Changing an antibody Fv against heat shock protein 15

The target, heat shock protein 15 from Coprothermobacter, possibly a single domain of it: MRLDKFLKESGIIKRRTLAQRIIQAGYVKINGKLAKQSDPVKVDDMIEVDTPVAYTRYVVINVERPSKAELQERIKKTDDFS

The starting antibody Fv: VH: EVQLQESGAELMKPGASVKISCKATGYNFKSSVMEWIKQRPGHSLEWIGEIFPFPGQTYYNEKVKGKVTFTADASSNTAYMQLSSLTSEDSAVYYCARKTTGLQYWGQGTTLTVSS VL: DIELTQSPATLSVTPGDSVSLSCRASQSVLQVLHWYQQKSHESPRLLIKYASILASGIPSRFSGSGSGTDFTLSINSVETEDFGVYFCQQSLYSPSTFGGGTKLDIK

The two are predicted to dock like this:
Amino acid sequence: MRLDKFLKESGIIKRRTLAQRIIQAGYVKINGKLAKQSDPVKVDDMIEVDTPVAYTRYVVINVERPSKAELQERIKKTDDFS
Amino acid sequence: EVQLQESGAELMKPGASVKISCKATGYNFKSSVMEWIKQRPGHSLEWIGEIFPFPGQTYYNEKVKGKVTFTADASSNTAYMQLSSLTSEDSAVYYCARKTTGLQYWGQGTTLTVSS
Amino acid sequence: DIELTQSPATLSVTPGDSVSLSCRASQSVLQVLHWYQQKSHESPRLLIKYASILASGIPSRFSGSGSGTDFTLSINSVETEDFGVYFCQQSLYSPSTFGGGTKLDIK
């Protein structure tokens, strides 16, 4: 699944166009490397969203289109509280 | 308050190994990233790499390939950096820093001196 | 690796002077460039994040500007506590890299 679509469908970013802008601004890394909108997202990938106001981090646990009951299992947030 | 306390200064012989510690308090250690930074006397800062204490993933600057190993102990909120096969070029101050938007929080630095 | 070239290497000024320090990247780092101050025997202190955003607790006489490859740190009316070494850092590309530093000295 494309990164921009994954960020929207996982609920990390509300809108796909906002996800695209955040990626283009250099705020998103996959496995420590600067990410592109079309980058494939795989299980066990580490996604970092590093912006001027917040730093958050996620481990990908599911990239398939689950039922509503499975949506909450798509990522595991490793939250940075500062 | 966030605090990073590094282990004390080390005086080592060439060829030895050393393990520098960084104890973290005041934030969720397991879910945060720890970066390591080297500064030789009179030189700039050099990014060595980082560790994600969960799930334990590490990334290293290619320049230190085979020299450096990061570990973390979530039960003691402590990150470790081991340097092997020490040479005089490893003499430097080593900082741990918590990854934030910019590096806001730094350890006090650990001075490593390698001399024959 | 992204090279960051800081100029000048040393800048000697009198308290009250206004100064500008340059940082140039070998390729675009967008706005993902940070500035640090390091005084003798101390850890670096974050001054500016993302080229232009003042870090918490930093006096307003510090400001940053630029994007892409050219960045400037400005100090309006230098104070005696401002003397030290200033480093820029890009964190867009791995490995993260630092400039060589600008030493701000009293004249």
């Amino acid at each position: 699944m494309r990164l921009d679509k994954f960020l929207k469908e996982s609920g990390i970013i509300k809108r796909r166009t906002l996800a695209q802008r955040i990626i283009q601004a250099g705020y998103v890394k996959i496995n420590g490397k600067l990410a592109k909108q079309s980058d494939p997202v795989k299980v066990d990938d580490m996604i970092e969203v590093d912006t001027p106001v917040a730093y958050t981090r996620y481990v990908v646990i599911n990239v398939e289109r689950p039922s509503k009951a499975e949506l909450q299992e798509r990522i595991k947030k490793t939250d940075d509280f500062s | 308050e966030v605090q990073l306390q590094e282990s004390g200064a080390e005086l080592m012989k060439p060829g030895a190994s050393v393990k520098i510690s960084c104890k973290a308090t005041g934030y969720n250690f397991k879910s945060s990233v720890m970066e390591w930074i080297k500064q030789r006397p009179g030189h700039s800062l050099e990014w060595i790499g980082e560790i994600f204490p969960f799930p334990g993933q590490t990334y290293y600057n290619e320049k230190v390939k085979g020299k450096v190993t990061f570990t973390a102990d979530a039960s003691s909120n402590t990150a470790y950096m081991q340097l092997s096969s020490l040479t005089s070029e490893d003499s430097a101050v080593y900082y741990c820093a918590r990854k934030t938007t910019g590096l806001q929080y730094w350890g006090q630095g650990t001075t490593l001196t390698v001399s024959s | 690796d992204i090279e960051l070239t800081q100029s000048p290497a040393t800048l000697s000024v009198t308290p009250g002077d206004s100064v500008s320090l340059s940082c140039r990247a070998s390729q675009s780092v967008l706005q993902v460039l940070h500035w640090y101050q390091q005084k003798s025997h101390e850890s670096p202190r974050l001054l500016i994040k993302y080229a232009s955003i003042l870090a918490s607790g930093i006096p307003s006489r510090f400001s940053g500007s630029g994007s892409g490859t050219d960045f400037t740190l400005s100090i309006n009316s230098v104070e005696t506590e401002d003397f030290g070494v200033y480093f820029c850092q890009q964190s867009l590309y791995s490995p993260s890299t630092f400039g060589g530093g600008t030493k701000l000295d009293i004249k």

The site spans target strands carrying K29, M46, E48, D50, Y55 and R57, with neighbouring loops and helices. The heavy chain covers M46, E48, Y55 and R57, while the light chain reaches A25, Y27, L34 and D50 to P52. Numbering is sequential along each chain. All structures and outcomes here come from computation, not experiment. Each variant is compared with the baseline, the best design so far.

The variant with heavy-chain P55->N and Y59->N and light-chain S52->N has higher predicted affinity than the starting design. In CDR-H2, Y59 lay against target N31 and G32; the smaller asparagine hydrogen-bonds to the backbone of N31, and heavy-chain Q57 gains a bond to that residue too. Heavy-chain 55 leaves target M46, and light-chain 52 makes no lasting contact either way. Amides plausibly suit this polar loop, though no single change can take the credit. All three enter the baseline.

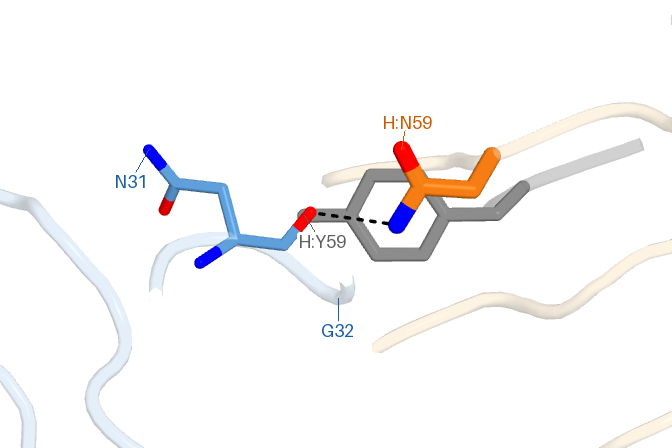
Heavy-chain Y59->N beside target N31 and G32, with the old side chain gray, the new one orange and target residues blue. Each close-up shows one of several predicted models, with close polar atoms joined by dashes; only those that persist from model to model count as bonds in the text.

The predicted effect of heavy-chain F54->I with light-chain I53->V is a large improvement. The phenylalanine touched target V59; as the pose moves, isoleucine settles against M46, and heavy-chain F52 regains contact with target E48. Light-chain 53 only grazes target P52, before and after. A compact, branched hydrocarbon may fit better beside the methionine than a ring does. Both changes are kept.

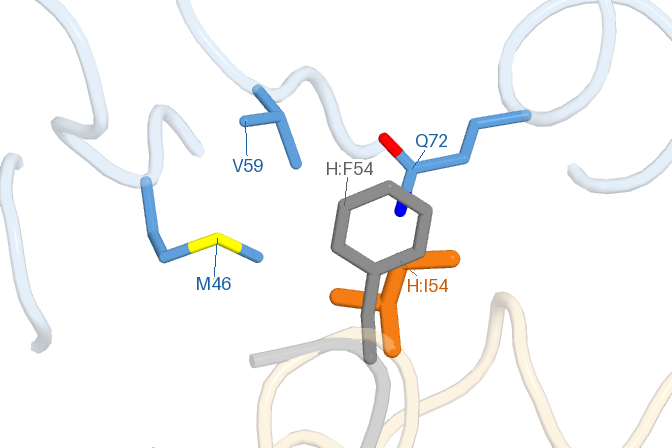
Heavy-chain F54->I with target M46, V59 and Q72.

Introducing heavy-chain Y27->E and K99->V sharply lowers predicted affinity. K99, in CDR-H3, forms a salt bridge with target E48 and rests on Y55. Valine keeps only the Y55 contact, and the binder repositions. Heavy-chain 27 has no regular target partner in either form, so the lost charge pair is the likelier cause. The baseline stays.

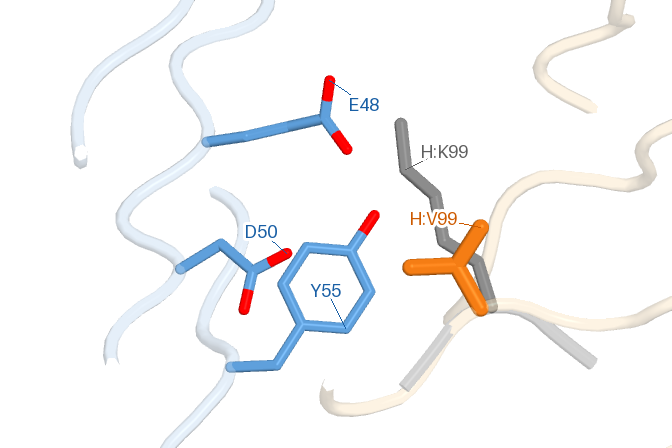
Heavy-chain K99->V with target E48, D50 and Y55.

Swap in heavy-chain N59->T and T101->Y and the model gives a much weaker binder, which is dropped. N59 bonded to the backbone of target N31, while T101, in CDR-H3, bonded to target D50 and the backbone of T51. The variant cannot be placed reliably, so its contacts are unknown. Tyrosine may be too bulky where a small hydroxyl-bearing residue sat.

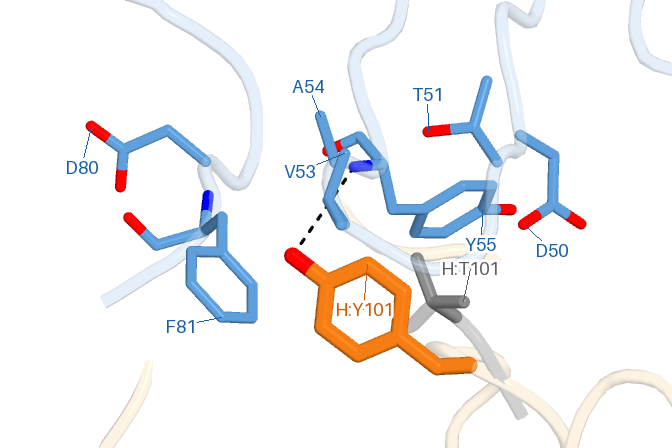
Heavy-chain T101->Y with target D50, T51, V53, A54, Y55, D80 and F81.

The variant with heavy-chain I54->L and T100->A has lower predicted affinity and is set aside. Leucine gives up the contact with target M46 and merely brushes V59, while heavy-chain F52 loses target E48. Heavy-chain 100 remains at the fringe of target D50 and Y55. Since leucine and isoleucine are isomers, side-chain shape may matter at 54.

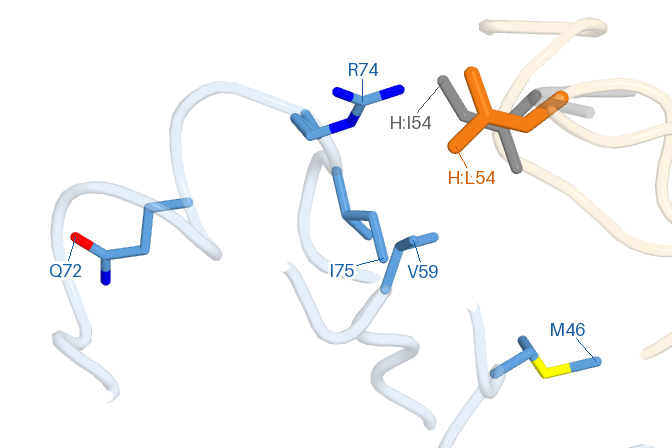
Heavy-chain I54->L with target M46, V59, Q72, R74 and I75.

The computed effect of heavy-chain I54->W with Q57->R is a large reduction in binding. Tryptophan leans on target V59 instead of M46, as phenylalanine did. Arginine preserves the hydrogen bond to target N31, but in the altered pose heavy-chain F52 loses target E48 and heavy-chain K99 loses target Y55. The added bulk may displace both loops. Neither change is retained.

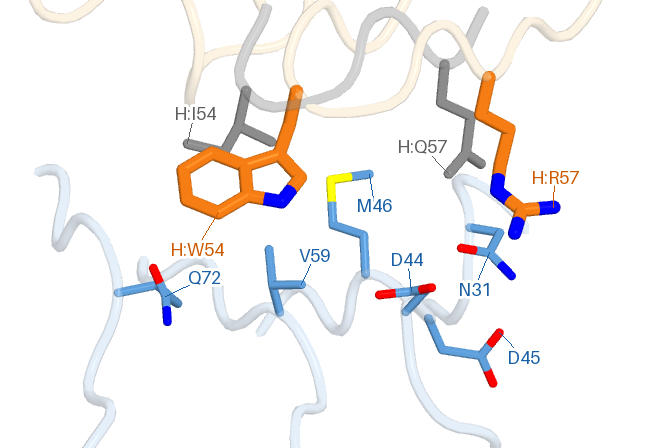
Heavy-chain I54->W and Q57->R with target N31, D44, D45, M46, V59 and Q72.

Introducing heavy-chain S32->W, T100->I and T101->W greatly lowers predicted affinity. W32 reaches target Y55, which serine did not, and I100 remains peripheral. W101 spreads over target P52, V53 and A54 and keeps the backbone bond to T51, but loses the bond to D50 as the binder moves. Extra nonpolar contact apparently does not compensate, and the baseline holds.

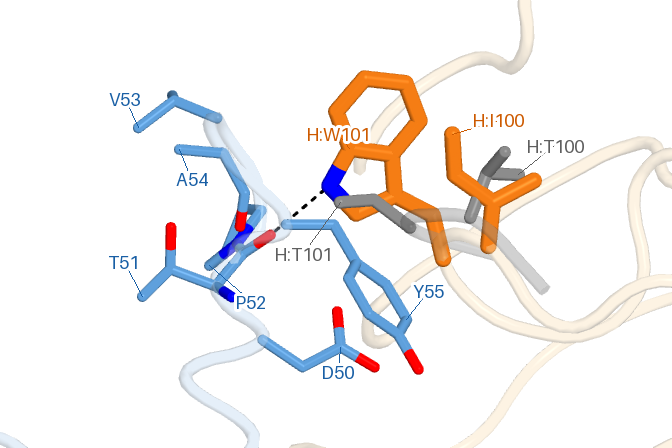
Heavy-chain T101->W and T100->I with target D50, T51, P52, V53, A54 and Y55.

Swap in heavy-chain S31->N and K99->R and the binder is predicted to be weaker. In CDR-H1, the asparagine retains serine's backbone bond to target R57 but loses its contact with Q72. Arginine still pairs with target E48, yet the pose changes, costing heavy-chain F52 its contact with E48 and heavy-chain Q57 its bond to target N31. Positive charge alone may not be enough at 99. Both changes are discarded.

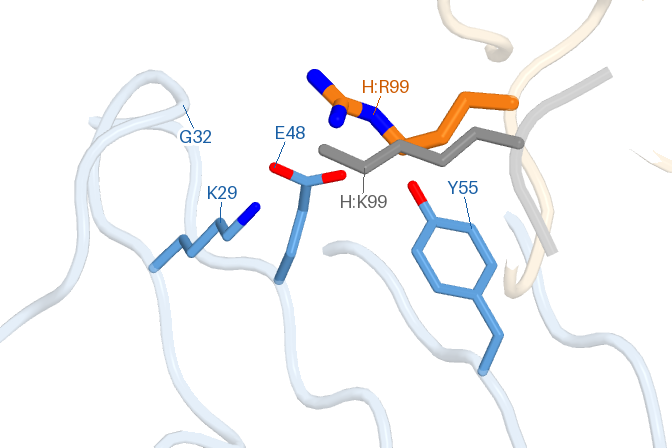
Heavy-chain K99->R with target K29, G32, E48 and Y55.

The variant with heavy-chain S31->F, Q57->E and T100->I has far lower predicted affinity and is not kept. F31 loses the backbone bond to target R57, E57 trades the bond to target N31 for contact with M46, and I100 hardly reaches target Y55. Heavy-chain F52 and N59 lose their partners too. Glutamate cannot donate a hydrogen bond as glutamine does, which may contribute.

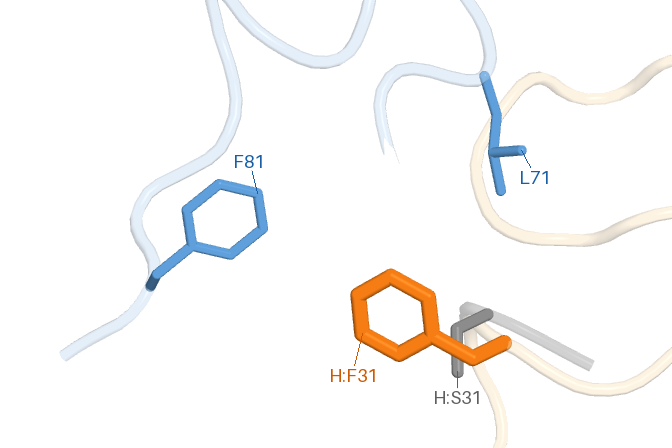
Heavy-chain S31->F with target L71 and F81, the old binder laid onto the new pose.

The predicted effect of heavy-chain Q57->R with light-chain L92->R is a steep reduction. Heavy-chain R57 keeps the bond to target N31 and adds a backbone bond to D44 and a salt bridge with D45. In CDR-L3, R92 stays on target L34 but exchanges G26 for a backbone bond to A25. The shifted pose also brings heavy-chain R98 near target R57, a possible repulsion. The new bonds do not explain the loss, and the baseline stands.

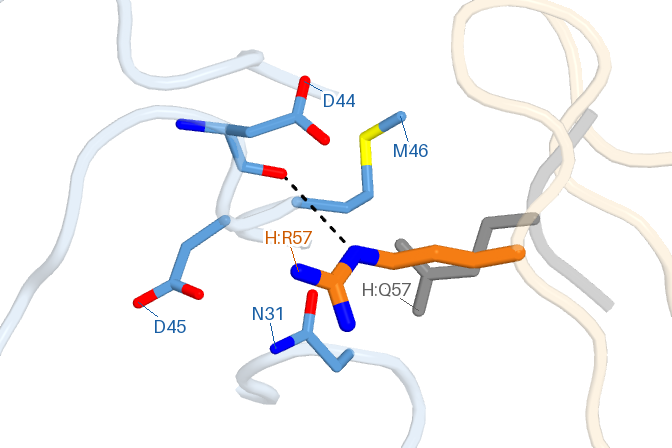
Heavy-chain Q57->R with target N31, D44, D45 and M46.

Introducing light-chain L30->F and S94->N lowers modelled affinity substantially. In CDR-L1, leucine sat against target A25, whereas phenylalanine only skims Q24 and A25. N94 turns a marginal contact with target G32 into a backbone hydrogen bond. The nonpolar ring may fit this helix end poorly, but either change could be responsible, and neither is kept.

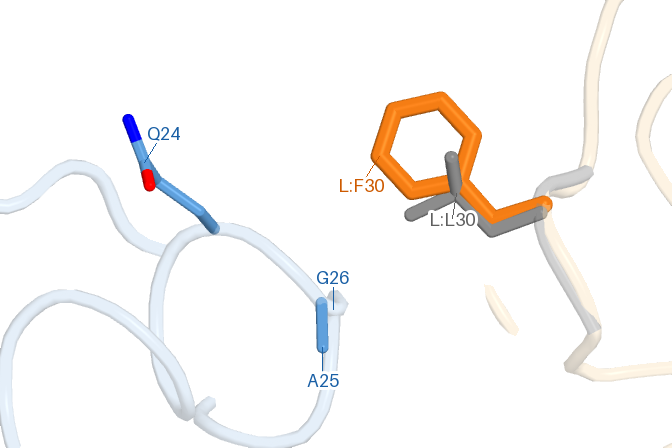
Light-chain L30->F with target Q24, A25 and G26.

Swap in heavy-chain S32->L and light-chain L30->H and Y50->F, and predicted binding is about that of the baseline, which stays. Histidine keeps the contact with target A25 and bonds to the backbones of Q24 and A25. In CDR-L2, F50 still covers target Y27 and D50 to P52 but, lacking a hydroxyl, loses the bond to D50's backbone. In the adjusted pose, heavy-chain T101 also loses its D50 bond, and heavy-chain L32 has no consistent partner. Gains and losses may cancel.

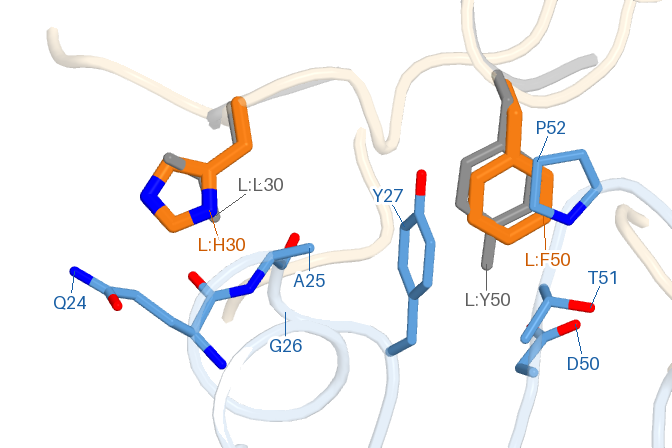
Light-chain Y50->F and L30->H with target Q24, A25, G26, Y27, D50, T51 and P52.

The variant with heavy-chain K99->L and Y105->E and light-chain S94->P has much lower predicted affinity and is rejected. No dependable pose emerges. Y105 and S94 had little or no target contact, whereas leucine cannot replace lysine's salt bridge with target E48. That echoes the valine result, though the other changes could disturb the loops.

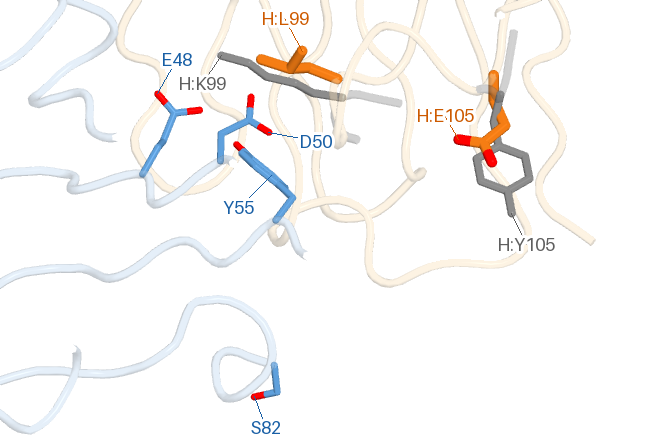
Heavy-chain K99->L and Y105->E with target E48, D50, Y55 and S82.

The effect of heavy-chain T101->S with light-chain S91->T on predicted binding is an improvement. Serine keeps threonine's hydrogen bonds to target D50 and the backbone of T51, shedding only the contact with P52. Light-chain 91 bonds through its backbone to target K29 either way. The contacts do not explain the gain, but suggest that the methyl at 101 is dispensable. Both changes join the baseline.

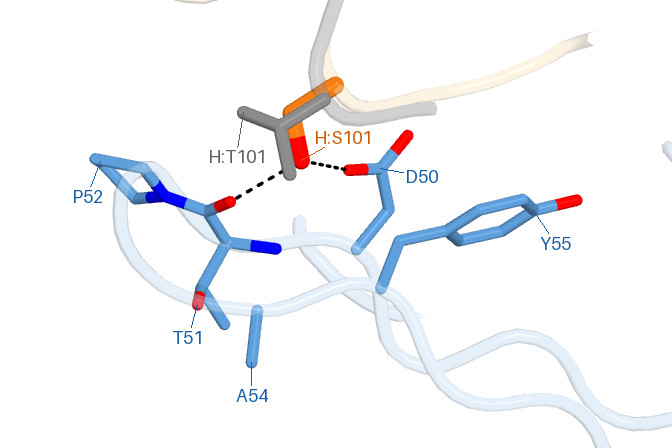
Heavy-chain T101->S with target D50, T51, P52, A54 and Y55.

Introducing heavy-chain N28->T and Q57->K leaves predicted affinity about the same. Heavy-chain 28 loses a faint contact with target D79, while lysine bonds to target N31 as glutamine did. Positive charge thus seems tolerable at 57, although both arginine variants fared poorly. The baseline is retained.

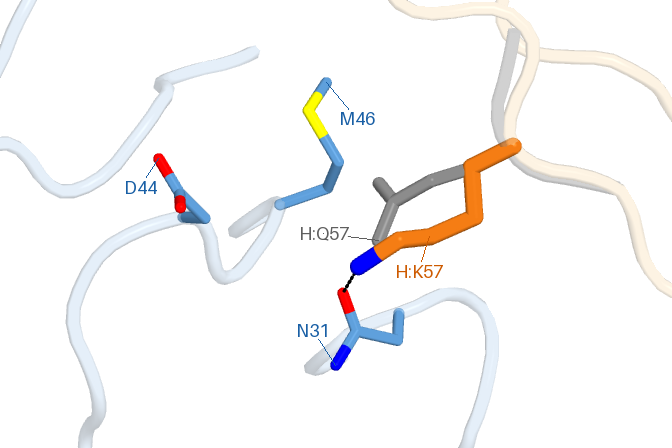
Heavy-chain Q57->K with target N31, D44 and M46.

The best design overall carries heavy-chain F54->I, P55->N, Y59->N and T101->S and light-chain S52->N, I53->V and S91->T. It is predicted to bind far better than the start, with a confidently modelled interface.

Its sequence: VH: EVQLQESGAELMKPGASVKISCKATGYNFKSSVMEWIKQRPGHSLEWIGEIFPINGQTNYNEKVKGKVTFTADASSNTAYMQLSSLTSEDSAVYYCARKTSGLQYWGQGTTLTVSS VL: DIELTQSPATLSVTPGDSVSLSCRASQSVLQVLHWYQQKSHESPRLLIKYANVLASGIPSRFSGSGSGTDFTLSINSVETEDFGVYFCQQTLYSPSTFGGGTKLDIK

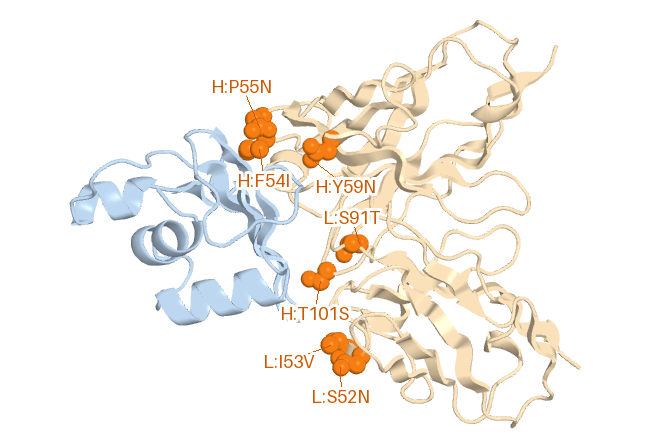
The whole final complex, with the target pale blue, the binder pale orange and side chains that differ from the start as orange spheres.

So what does this target want? Because changes came in groups, each preference is an inference. The predictions favor lysine at heavy-chain 99 for target E48 and Y55, and a small hydroxyl-bearing residue at heavy-chain 101 for target D50 and T51. They favor hydrogen-bond donors facing target N31: asparagine at heavy-chain 59, and glutamine or lysine at 57. Heavy-chain F52 covers target M46 and E48, with isoleucine preferred at 54, although its modelled partner varies and is target F81 in the final complex. Serine suits heavy-chain 31, by target R57, T78 and D79.

On the light chain, the favored designs keep an aromatic ring at 50 over target Y27 and D50 to P52, leucine or perhaps histidine at 30 against target A25, and L92 and Y93 on target L34. The predictions discourage large rings at heavy-chain 31, 54 and 101, arginine or glutamate at heavy-chain 57, and replacing heavy-chain K99. Extra bonds or bulk tend not to pay when they displace the contacts already there.